A nanobody against cobalt-precorrin-2 C(20)-methyltransferase

The target is cobalt-precorrin-2 C(20)-methyltransferase from Bacteroidaceae.

Target sequence: MSPIQFVSLGPGEAELITLKGLKALQNADCIFCPETPVRDGHSLSRAADIMLRLDIPANRIRRFSLPMSKQRTDALNAYDQVYAAALSLHHAGKKVAIVAEGDAGFYSSVHYIYEKLQAAGIPVEQIAGIPAFIAAGARGGLHIASQEERLTVIPGITTAEEIERLIQSQNTVVIMKLSQCTDEVHRCIRLHPEYDYRYFENVGTPQEKYISDGQQLETLRFPYFSLLIIRHNGF

Starting nanobody, numbered sequentially like the target: QLQLVESGGGLVQAGGSMRLSCAASGTYDIIIMGWHRQAPGKQRELVAKILDDIPTYDDSVKGRFTISRDNTKNTVYLQMNSLKVEDTAVYYCAALLRKNTNKLYWGQGTQVTVSS

Here is the predicted structure of the unmutated complex.
């Protein structure tokens, strides 16, 4: 039986999917993709938008809604429903794919489903993709890390002191979900106007925004889909 | 385009003093000015920098070297006292612009030789 495939879509631009990922989507009978509820009673799925731009038939795409609740049980219930549906389709001989934006192995919530299927003895395969911060580096023309520099990715919560410590120890710092640490990032910019700040919103989409002037960031309120790359200036 | 013009340098006896100067061209908003040095067979290393008005020194020169800046002339000075033979190096002026923190500007370098 063919494995259930976890397919990375890349950061938003359809052409940044891998050839292997595209082939997996084209061969799938059913594709599960996340969607996010929005205020006006509709939902958004960047994953679905990418697949539709790649001419994947809409009738193969099965959306599942991720609750905005921070309670773990609500999120696990949604993933458990996808697990049960994927398992049932697999036993029926269907080719199943489950998609993730960016890279399926990099801060991807669908990995919970991957582990459950693997524990149940189901063959699973993970297909790599381009994480948003790699695409952000290309957008900004950055050498994100060079020579002996290290890279630290912070998935939201941090402090100005932690950022300072990392920069001082030759790390490039990538911060995702800046809305979770807005005040600390502003404080870091005030304390260290000399660091190289590269700010991105909605990388890989038509709504992409790029700011390379740290002074503009001091009062900016950060949206959910934002990331920041901080480097020592080499002085 | 920003250019850095260094002056000073030369031969000095151990225990002696020397003053380096570096003038930046134009009317750029420079956030950091400072000095690096490169001894024979070693990598270029920070000696002292001044971020706006706040100086920072490498541990090997604290108490002996003083960095200062004249913002009206966009000029940075390095006063080097109690010089040691291990201070022998090519000294490079460097600057960082407030609006372009991803590029360092370098002077041509000036030789400082401390004889025993």
């Amino acid at each position: 039986m063919s494995p259930i495939q976890f397919v990375s879509l890349g950061p938003g631009e359809a052409e940044l999917i891998t050839l292997k990922g595209l082939k997996a989507l084209q061969n799938a009978d059913c594709i599960f993709c996340p969607e996010t509820p929005v205020r006006d009673g509709h939902s958004l799925s960047r994953a679905a938008d990418i697949m539709l731009r790649l001419d994947i038939p809409a009738n193969r795409i099965r959306r599942f809604s991720l609750p905005m609740s921070k309670q773990r049980t609500d999120a696990l219930n949604a993933y458990d429903q996808v697990y049960a549906a994927a398992l049932s389709l697999h036993h029926a001989g269907k080719k199943v794919a489950i998609v993730a934006e960016g890279d399926a192995g990099f801060y991807s919530s669908v990995h919970y489903i991957y582990e459950k299927l693997q524990a149940a003895g189901i063959p699973v395969e993970q297909i790599a993709g381009i994480p948003a911060f790699i695409a952000a580096g290309a957008r900004g023309g950055l050498h994100i890390a060079s020579q002996e520099e290290r890279l630290t990715v912070i998935p939201g919560i941090t402090t100005a002191e932690e950022i300072e410590r990392l920069i001082q120890s030759q790390n490039t710092v990538v911060i995702m979900k800046l809305s979770q640490c807005t005040d600390e990032v502003h404080r870091c910019i005030r304390l260290h106007p000399e660091y190289d700040y590269r700010y991105f919103e909605n990388v890989g989409t038509p709504q992409e925004k790029y700011i390379s002037d740290g002074q503009q960031l001091e009062t900016l309120r950060f949206p959910y889909f934002s990331l920041l790359i901080i480097r020592h200036n080499g002085f | 385009q920003l250019q850095l013009v260094e002056s000073g340098g030369g031969l000095v006896q151990a225990g002696g003093s020397m003053r380096l100067s570096c003038a930046a061209s134009g009317t750029y908003d420079i956030i950091i000015m400072g000095w690096h040095r490169q001894a024979p067979g070693k990598q270029r290393e920070l000696v002292a920098k001044i971020l706006d008005d706040i100086p920072t020194y490498d541990d090997s020169v604290k108490g002996r070297f003083t960095i200062s800046r004249d913002n009206t002339k966009n000029t940075v000075y390095l006063q080097m006292n109690s010089l040691k033979v291990e201070d022998t190096a090519v000294y490079y002026c460097a600057a960082l612009l407030r609006k372009n923190t991803n590029k360092l500007y370098w002077g041509q370098g000036t030789q400082v030789t401390v004889s025993s």

None of these binders has been made or assayed, so every structure and binding effect is a prediction.

The first design changes the binder's isoleucine 32 to methionine, methionine 33 to threonine and glycine 34 to glutamine, all in CDR1. It scores far below the starting nanobody. Ile32 originally rests against the target's Glu194 and Phe235, while the other two residues just graze Phe235. The variant cannot be placed on the target reliably. A side chain at position 34 may crowd the phenyl ring, but the three effects cannot be separated. The starting nanobody remains the current lead.

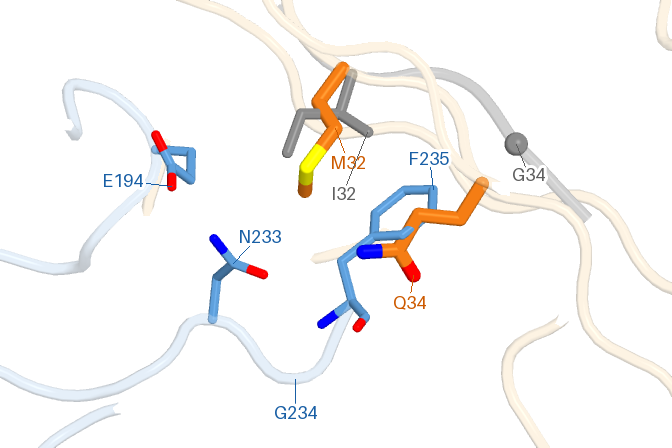
Isoleucine 32 to methionine and glycine 34 to glutamine, overlaid on the earlier pose, with old side chains gray, new ones orange and target Glu194, Asn233, Gly234 and Phe235 blue. Here and below, any dashes link polar atoms that lie close in one sampled model; the text counts only contacts that most of the models share.

Changing leucine 104 to asparagine in CDR3 leaves predicted affinity about the same. The leucine lies against target Gly234 and Phe235. The asparagine keeps the Phe235 contact and hydrogen-bonds to the backbone and side chain of target Asn233. Elsewhere, binder Lys49 gains a salt bridge to target Glu194, but some nonpolar contacts disappear. The gains and losses may cancel, and the substitution is not kept.

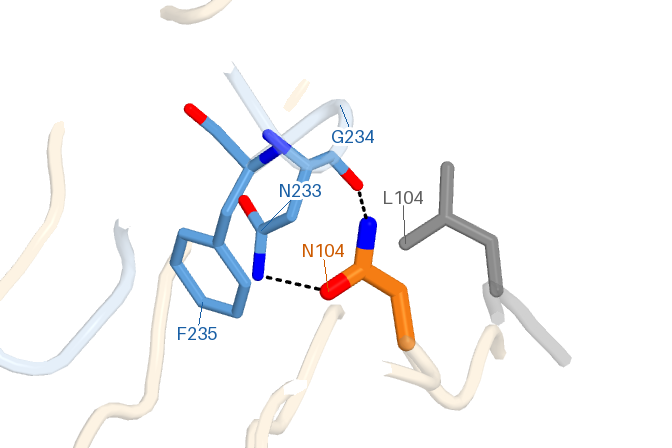
Leucine 104 to asparagine, beside target Asn233, Gly234 and Phe235.

Isoleucine 32 to leucine, in CDR1, is predicted to improve binding. Both isomers touch target Glu194 and Phe235, but the binder settles into a shifted pose. Its Lys49 forms a salt bridge with Glu194, and its Leu51 moves from Glu194 to target Leu191 and Pro193. Moving the side chain's branch point probably allows a better overall fit. This design becomes the current lead.

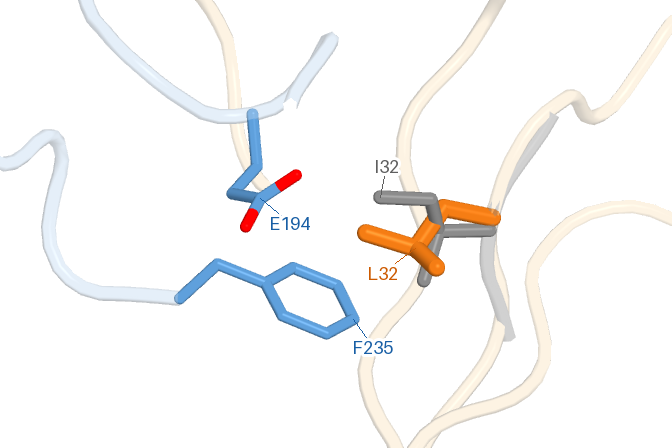
Isoleucine 32 to leucine near target Glu194 and Phe235, with the old binder overlaid on the new pose.

The next design combines leucine 51 to valine and isoleucine 54 to glutamate in CDR2 with leucine 104 to alanine in CDR3. It outperforms the current lead in silico. Val51 keeps target Pro193 but releases Leu191, and Ala104 keeps target Phe235 but releases Gly234. Position 54 has no lasting contact before or after. New hydrogen bonds join binder Lys49 to target His192 and binder Thr101 to the backbone of Pro193. Smaller side chains may let these polar groups approach, although no single substitution can take the credit. All three are carried forward.

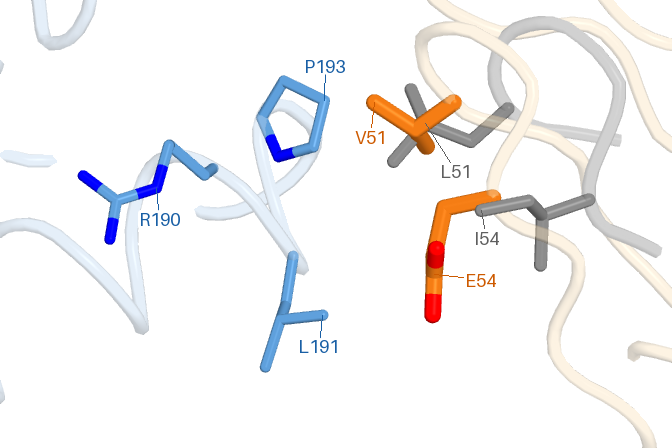
Leucine 51 to valine and isoleucine 54 to glutamate, with target Arg190, Leu191 and Pro193.

With lysine 49 to arginine in CDR2, plus alanine 94 to leucine and leucine 96 to tryptophan in CDR3, predicted affinity decreases sharply. In the current lead, binder Lys49 bonds to target Leu191, His192 and Glu194, while binder Ala94 and Leu96 both meet target Phe235. The variant has no dependable pose. Each replacement is larger, so together they may overfill the interface. The design is discarded.

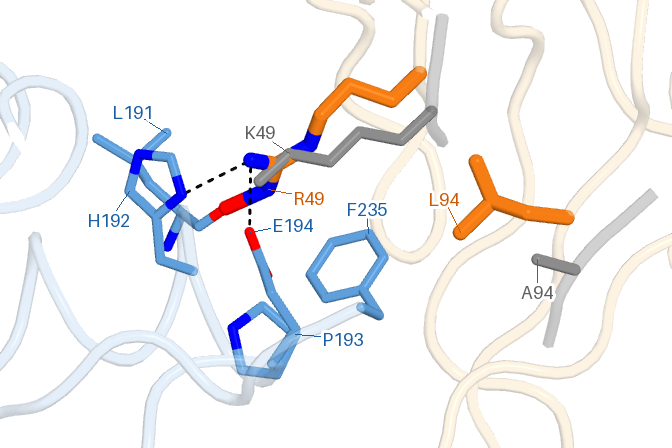
Lysine 49 to arginine and alanine 94 to leucine, with target Leu191, His192, Pro193, Glu194 and Phe235.

Lysine 49 to arginine on its own scores below the current lead. Like lysine, arginine hydrogen-bonds to the target's Leu191 backbone and His192 and forms a salt bridge with Glu194, so the contacts do not explain the drop. Its broad guanidinium group may fit less comfortably than a compact ammonium group. Lysine stays.

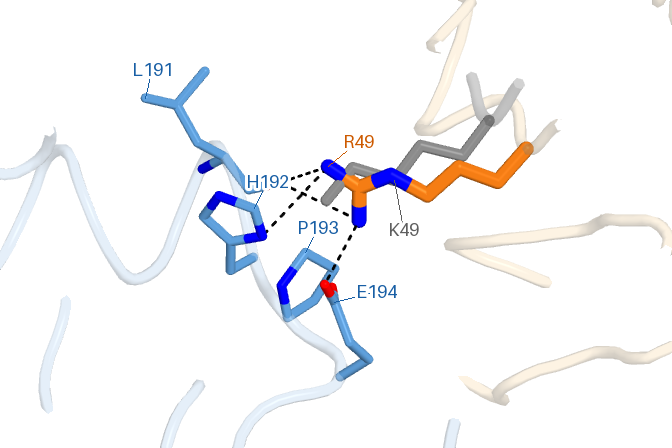
Lysine 49 to arginine, among target Leu191, His192, Pro193 and Glu194.

On changing alanine 94 to isoleucine in CDR3, predicted affinity increases. Either residue contacts target Phe235, but binder Trp106 now meets that residue too, while binder Leu32 lets go of it. The larger hydrophobic side chain plausibly makes a snugger seat for the ring. This design becomes the current lead, showing that position 94 can accept added bulk even though leucine there was part of a discarded combination.

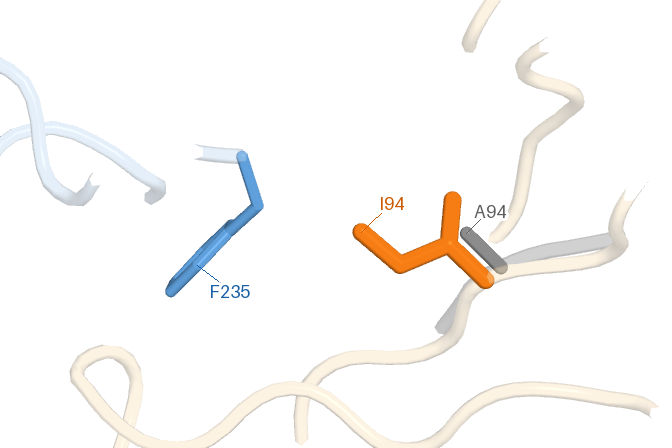
Alanine 94 to isoleucine, next to target Phe235.

Another design changes glutamate 54 to leucine in CDR2, with leucine 96 to lysine and asparagine 102 to serine in CDR3. It greatly underperforms in silico. Beforehand, Glu54 only brushes target Leu191, Leu96 lies against target Glu194 and Phe235, and Asn102 hydrogen-bonds to target Asn233. Afterward, no convincing complex emerges. Burying a charge beside the phenyl ring could be costly, as could shortening a hydrogen-bonding side chain, but neither effect is isolated. The current lead is unchanged.

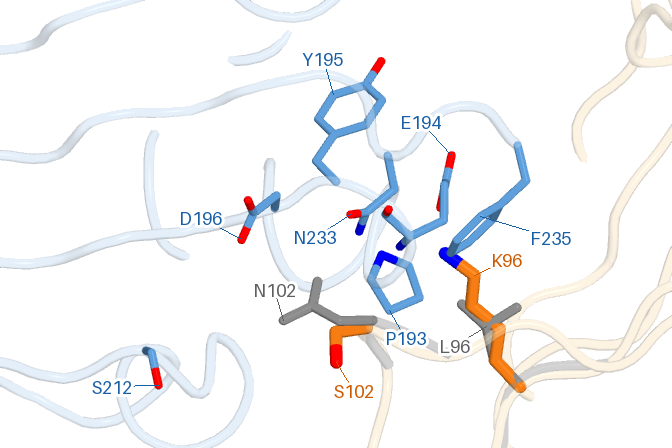
Leucine 96 to lysine and asparagine 102 to serine, overlaid on the earlier pose near target Glu194, Asp196, Asn233 and Phe235.

Lysine 49 to histidine, in CDR2, is predicted to impair binding severely. The lysine's bonds to target Leu191, His192 and Glu194 vanish, and the binder adopts a different pose with His49 against target Ala85. Histidine is shorter and mostly uncharged at neutral pH, so it probably cannot sustain that network. Together with the arginine result, this suggests that both charge and shape matter here. Lysine is retained.

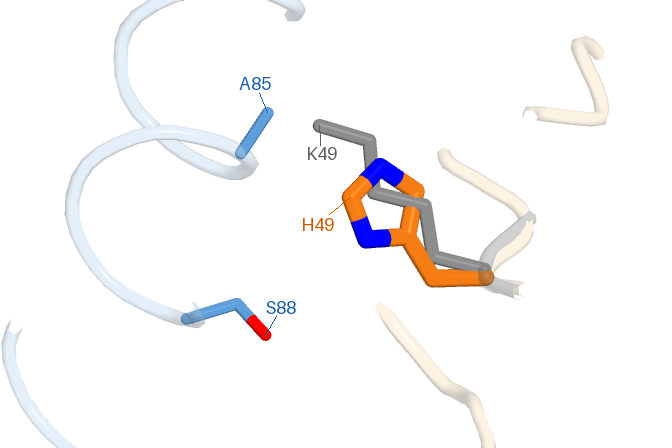
Lysine 49 to histidine near target Ala85 and Ser88, with the old binder overlaid on the new pose.

Isoleucine 31 to arginine in CDR1, glutamate 54 to serine in CDR2 and leucine 96 to isoleucine in CDR3 together score far below the current lead. The pose shifts, and position 31 trades its contact with target Pro193 for a salt bridge to target Glu218. Ser54 finds no stable partner. Ile96 keeps target Glu194 but loses Phe235, as do binder His36 and Ile94, and binder Thr101 loses its hydrogen bond to Pro193. The new salt bridge apparently cannot repay these losses, and the design is dropped.

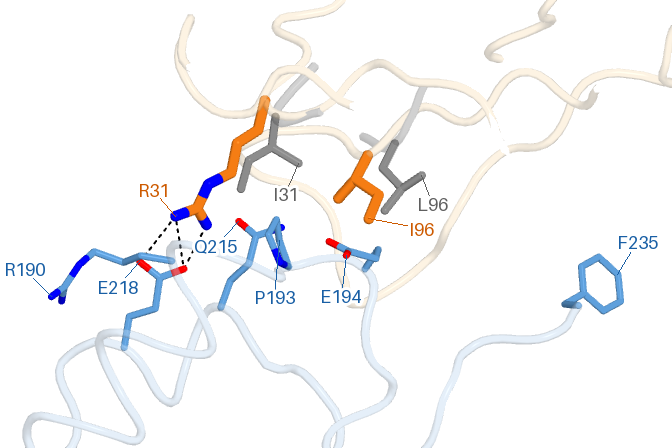
Isoleucine 31 to arginine and leucine 96 to isoleucine, with target Pro193, Glu194, Glu218 and Phe235.

Arginine 98 to asparagine, in CDR3, underperforms in silico. The arginine only skims target Gln215, and the asparagine makes similarly faint contact with target Asp213 and Gln215. Such marginal contacts offer no clear explanation, and arginine stays.

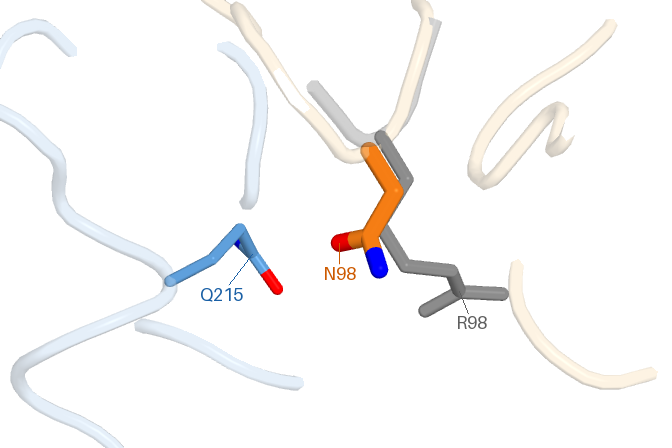
Arginine 98 to asparagine, near target Gln215.

Next come lysine 49 to threonine in CDR2 and, in CDR3, leucine 96 to isoleucine and threonine 101 to valine. Predicted affinity decreases steeply. The variant has no trustworthy placement, so only the old contacts offer clues. Thr49 cannot reproduce the salt bridge to target Glu194, Ile96 changes the shape presented to target Phe235, and Val101 lacks the hydroxyl that likely bonds to the backbone of target Pro193. Any of these could contribute, and none is kept.

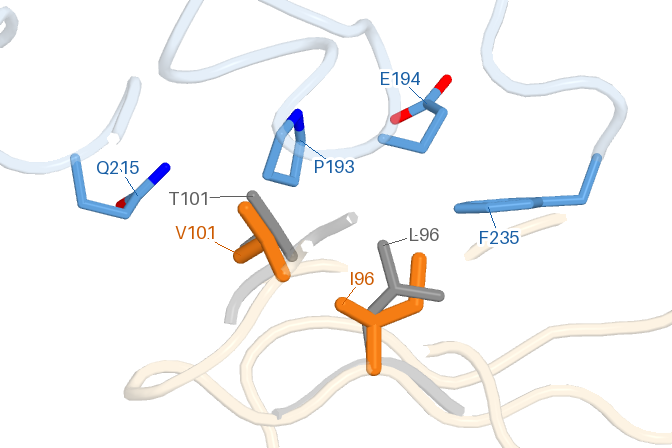
Threonine 101 to valine and leucine 96 to isoleucine, overlaid on the earlier pose with target Pro193, Glu194, Gln215 and Phe235.

Alanine 104 to methionine, in CDR3, is predicted to impair binding greatly. Methionine touches target Phe235 as alanine does, but binder His36, Ile94 and Leu96 all lose that contact. The long side chain seems to displace the ring from its seat. Earlier designs accommodate leucine or asparagine here, but they have alanine at position 94 and perhaps more room. Ala104 is retained.

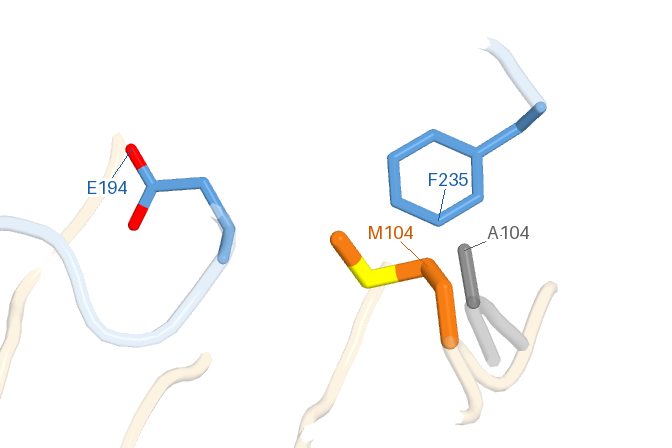
Alanine 104 to methionine, beside target Glu194 and Phe235.

A design changing arginine 98 to tyrosine in CDR3 scores below the current lead. Both side chains make only glancing contact with target Gln215, which again leaves the result unexplained. Tyrosine and asparagine both remove a positive charge, so a longer-range electrostatic contribution from arginine is possible. The substitution is not carried forward.

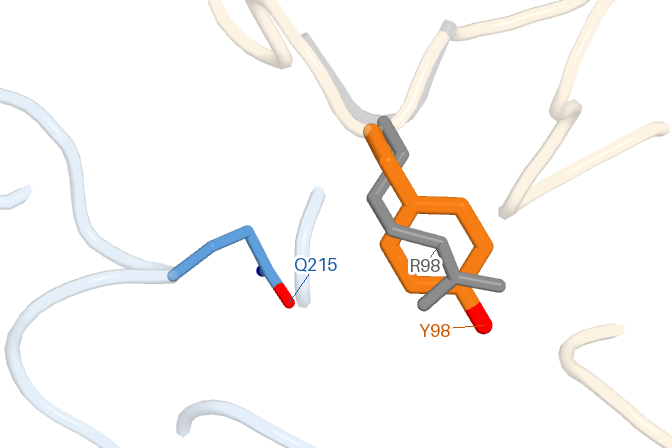
Arginine 98 to tyrosine, near target Gln215.

With isoleucine 31 to methionine in CDR1, the design underperforms in silico by a wide margin. Isoleucine sits against target Pro193, whereas the methionine variant cannot be positioned with confidence. A stiff, branched side chain may suit the proline ring better than a long, flexible one, which would also fit the design containing Arg31. Isoleucine stays.

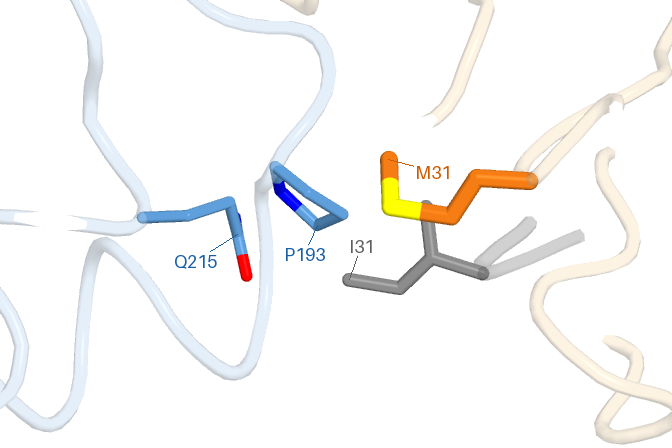
Isoleucine 31 to methionine, with target Pro193 and Gln215.

The best design overall carries isoleucine 32 to leucine, leucine 51 to valine, isoleucine 54 to glutamate, alanine 94 to isoleucine and leucine 104 to alanine. It scores far above the starting nanobody, although its modelled interface is only moderately certain.

Its sequence is: QLQLVESGGGLVQAGGSMRLSCAASGTYDIILMGWHRQAPGKQRELVAKIVDDEPTYDDSVKGRFTISRDNTKNTVYLQMNSLKVEDTAVYYCIALLRKNTNKAYWGQGTQVTVSS

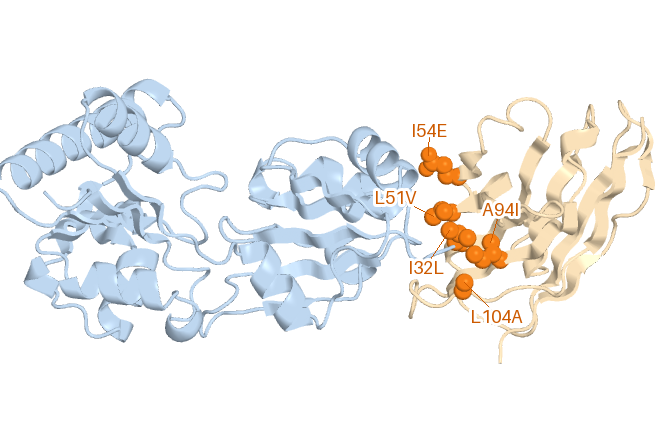
The whole final complex, with the target pale blue, the binder pale orange and side chains that differ from the start as orange spheres.

The predictions favor a binder that grips two features of this target: Phe235 at the end of the chain, and the stretch from Leu191 to Glu194. Around Phe235 they favor a close, largely nonpolar pocket of binder His36, Ile94, Leu96, Ala104 and Trp106, with branched bulk at 94 paired with a small residue at 104. Along the other stretch they favor lysine at binder position 49 for its salt bridge and hydrogen bonds, and the branched aliphatic residues Ile31, Leu32 and Val51 against target Pro193. Binder Thr101 and Asn102 add hydrogen bonds, though neither is varied alone, and arginine is preferred at 98 for uncertain reasons. The predictions disfavor replacing Lys49, even with arginine, putting methionine at 31 or 104, and gaining a peripheral salt bridge at the expense of the pocket around Phe235.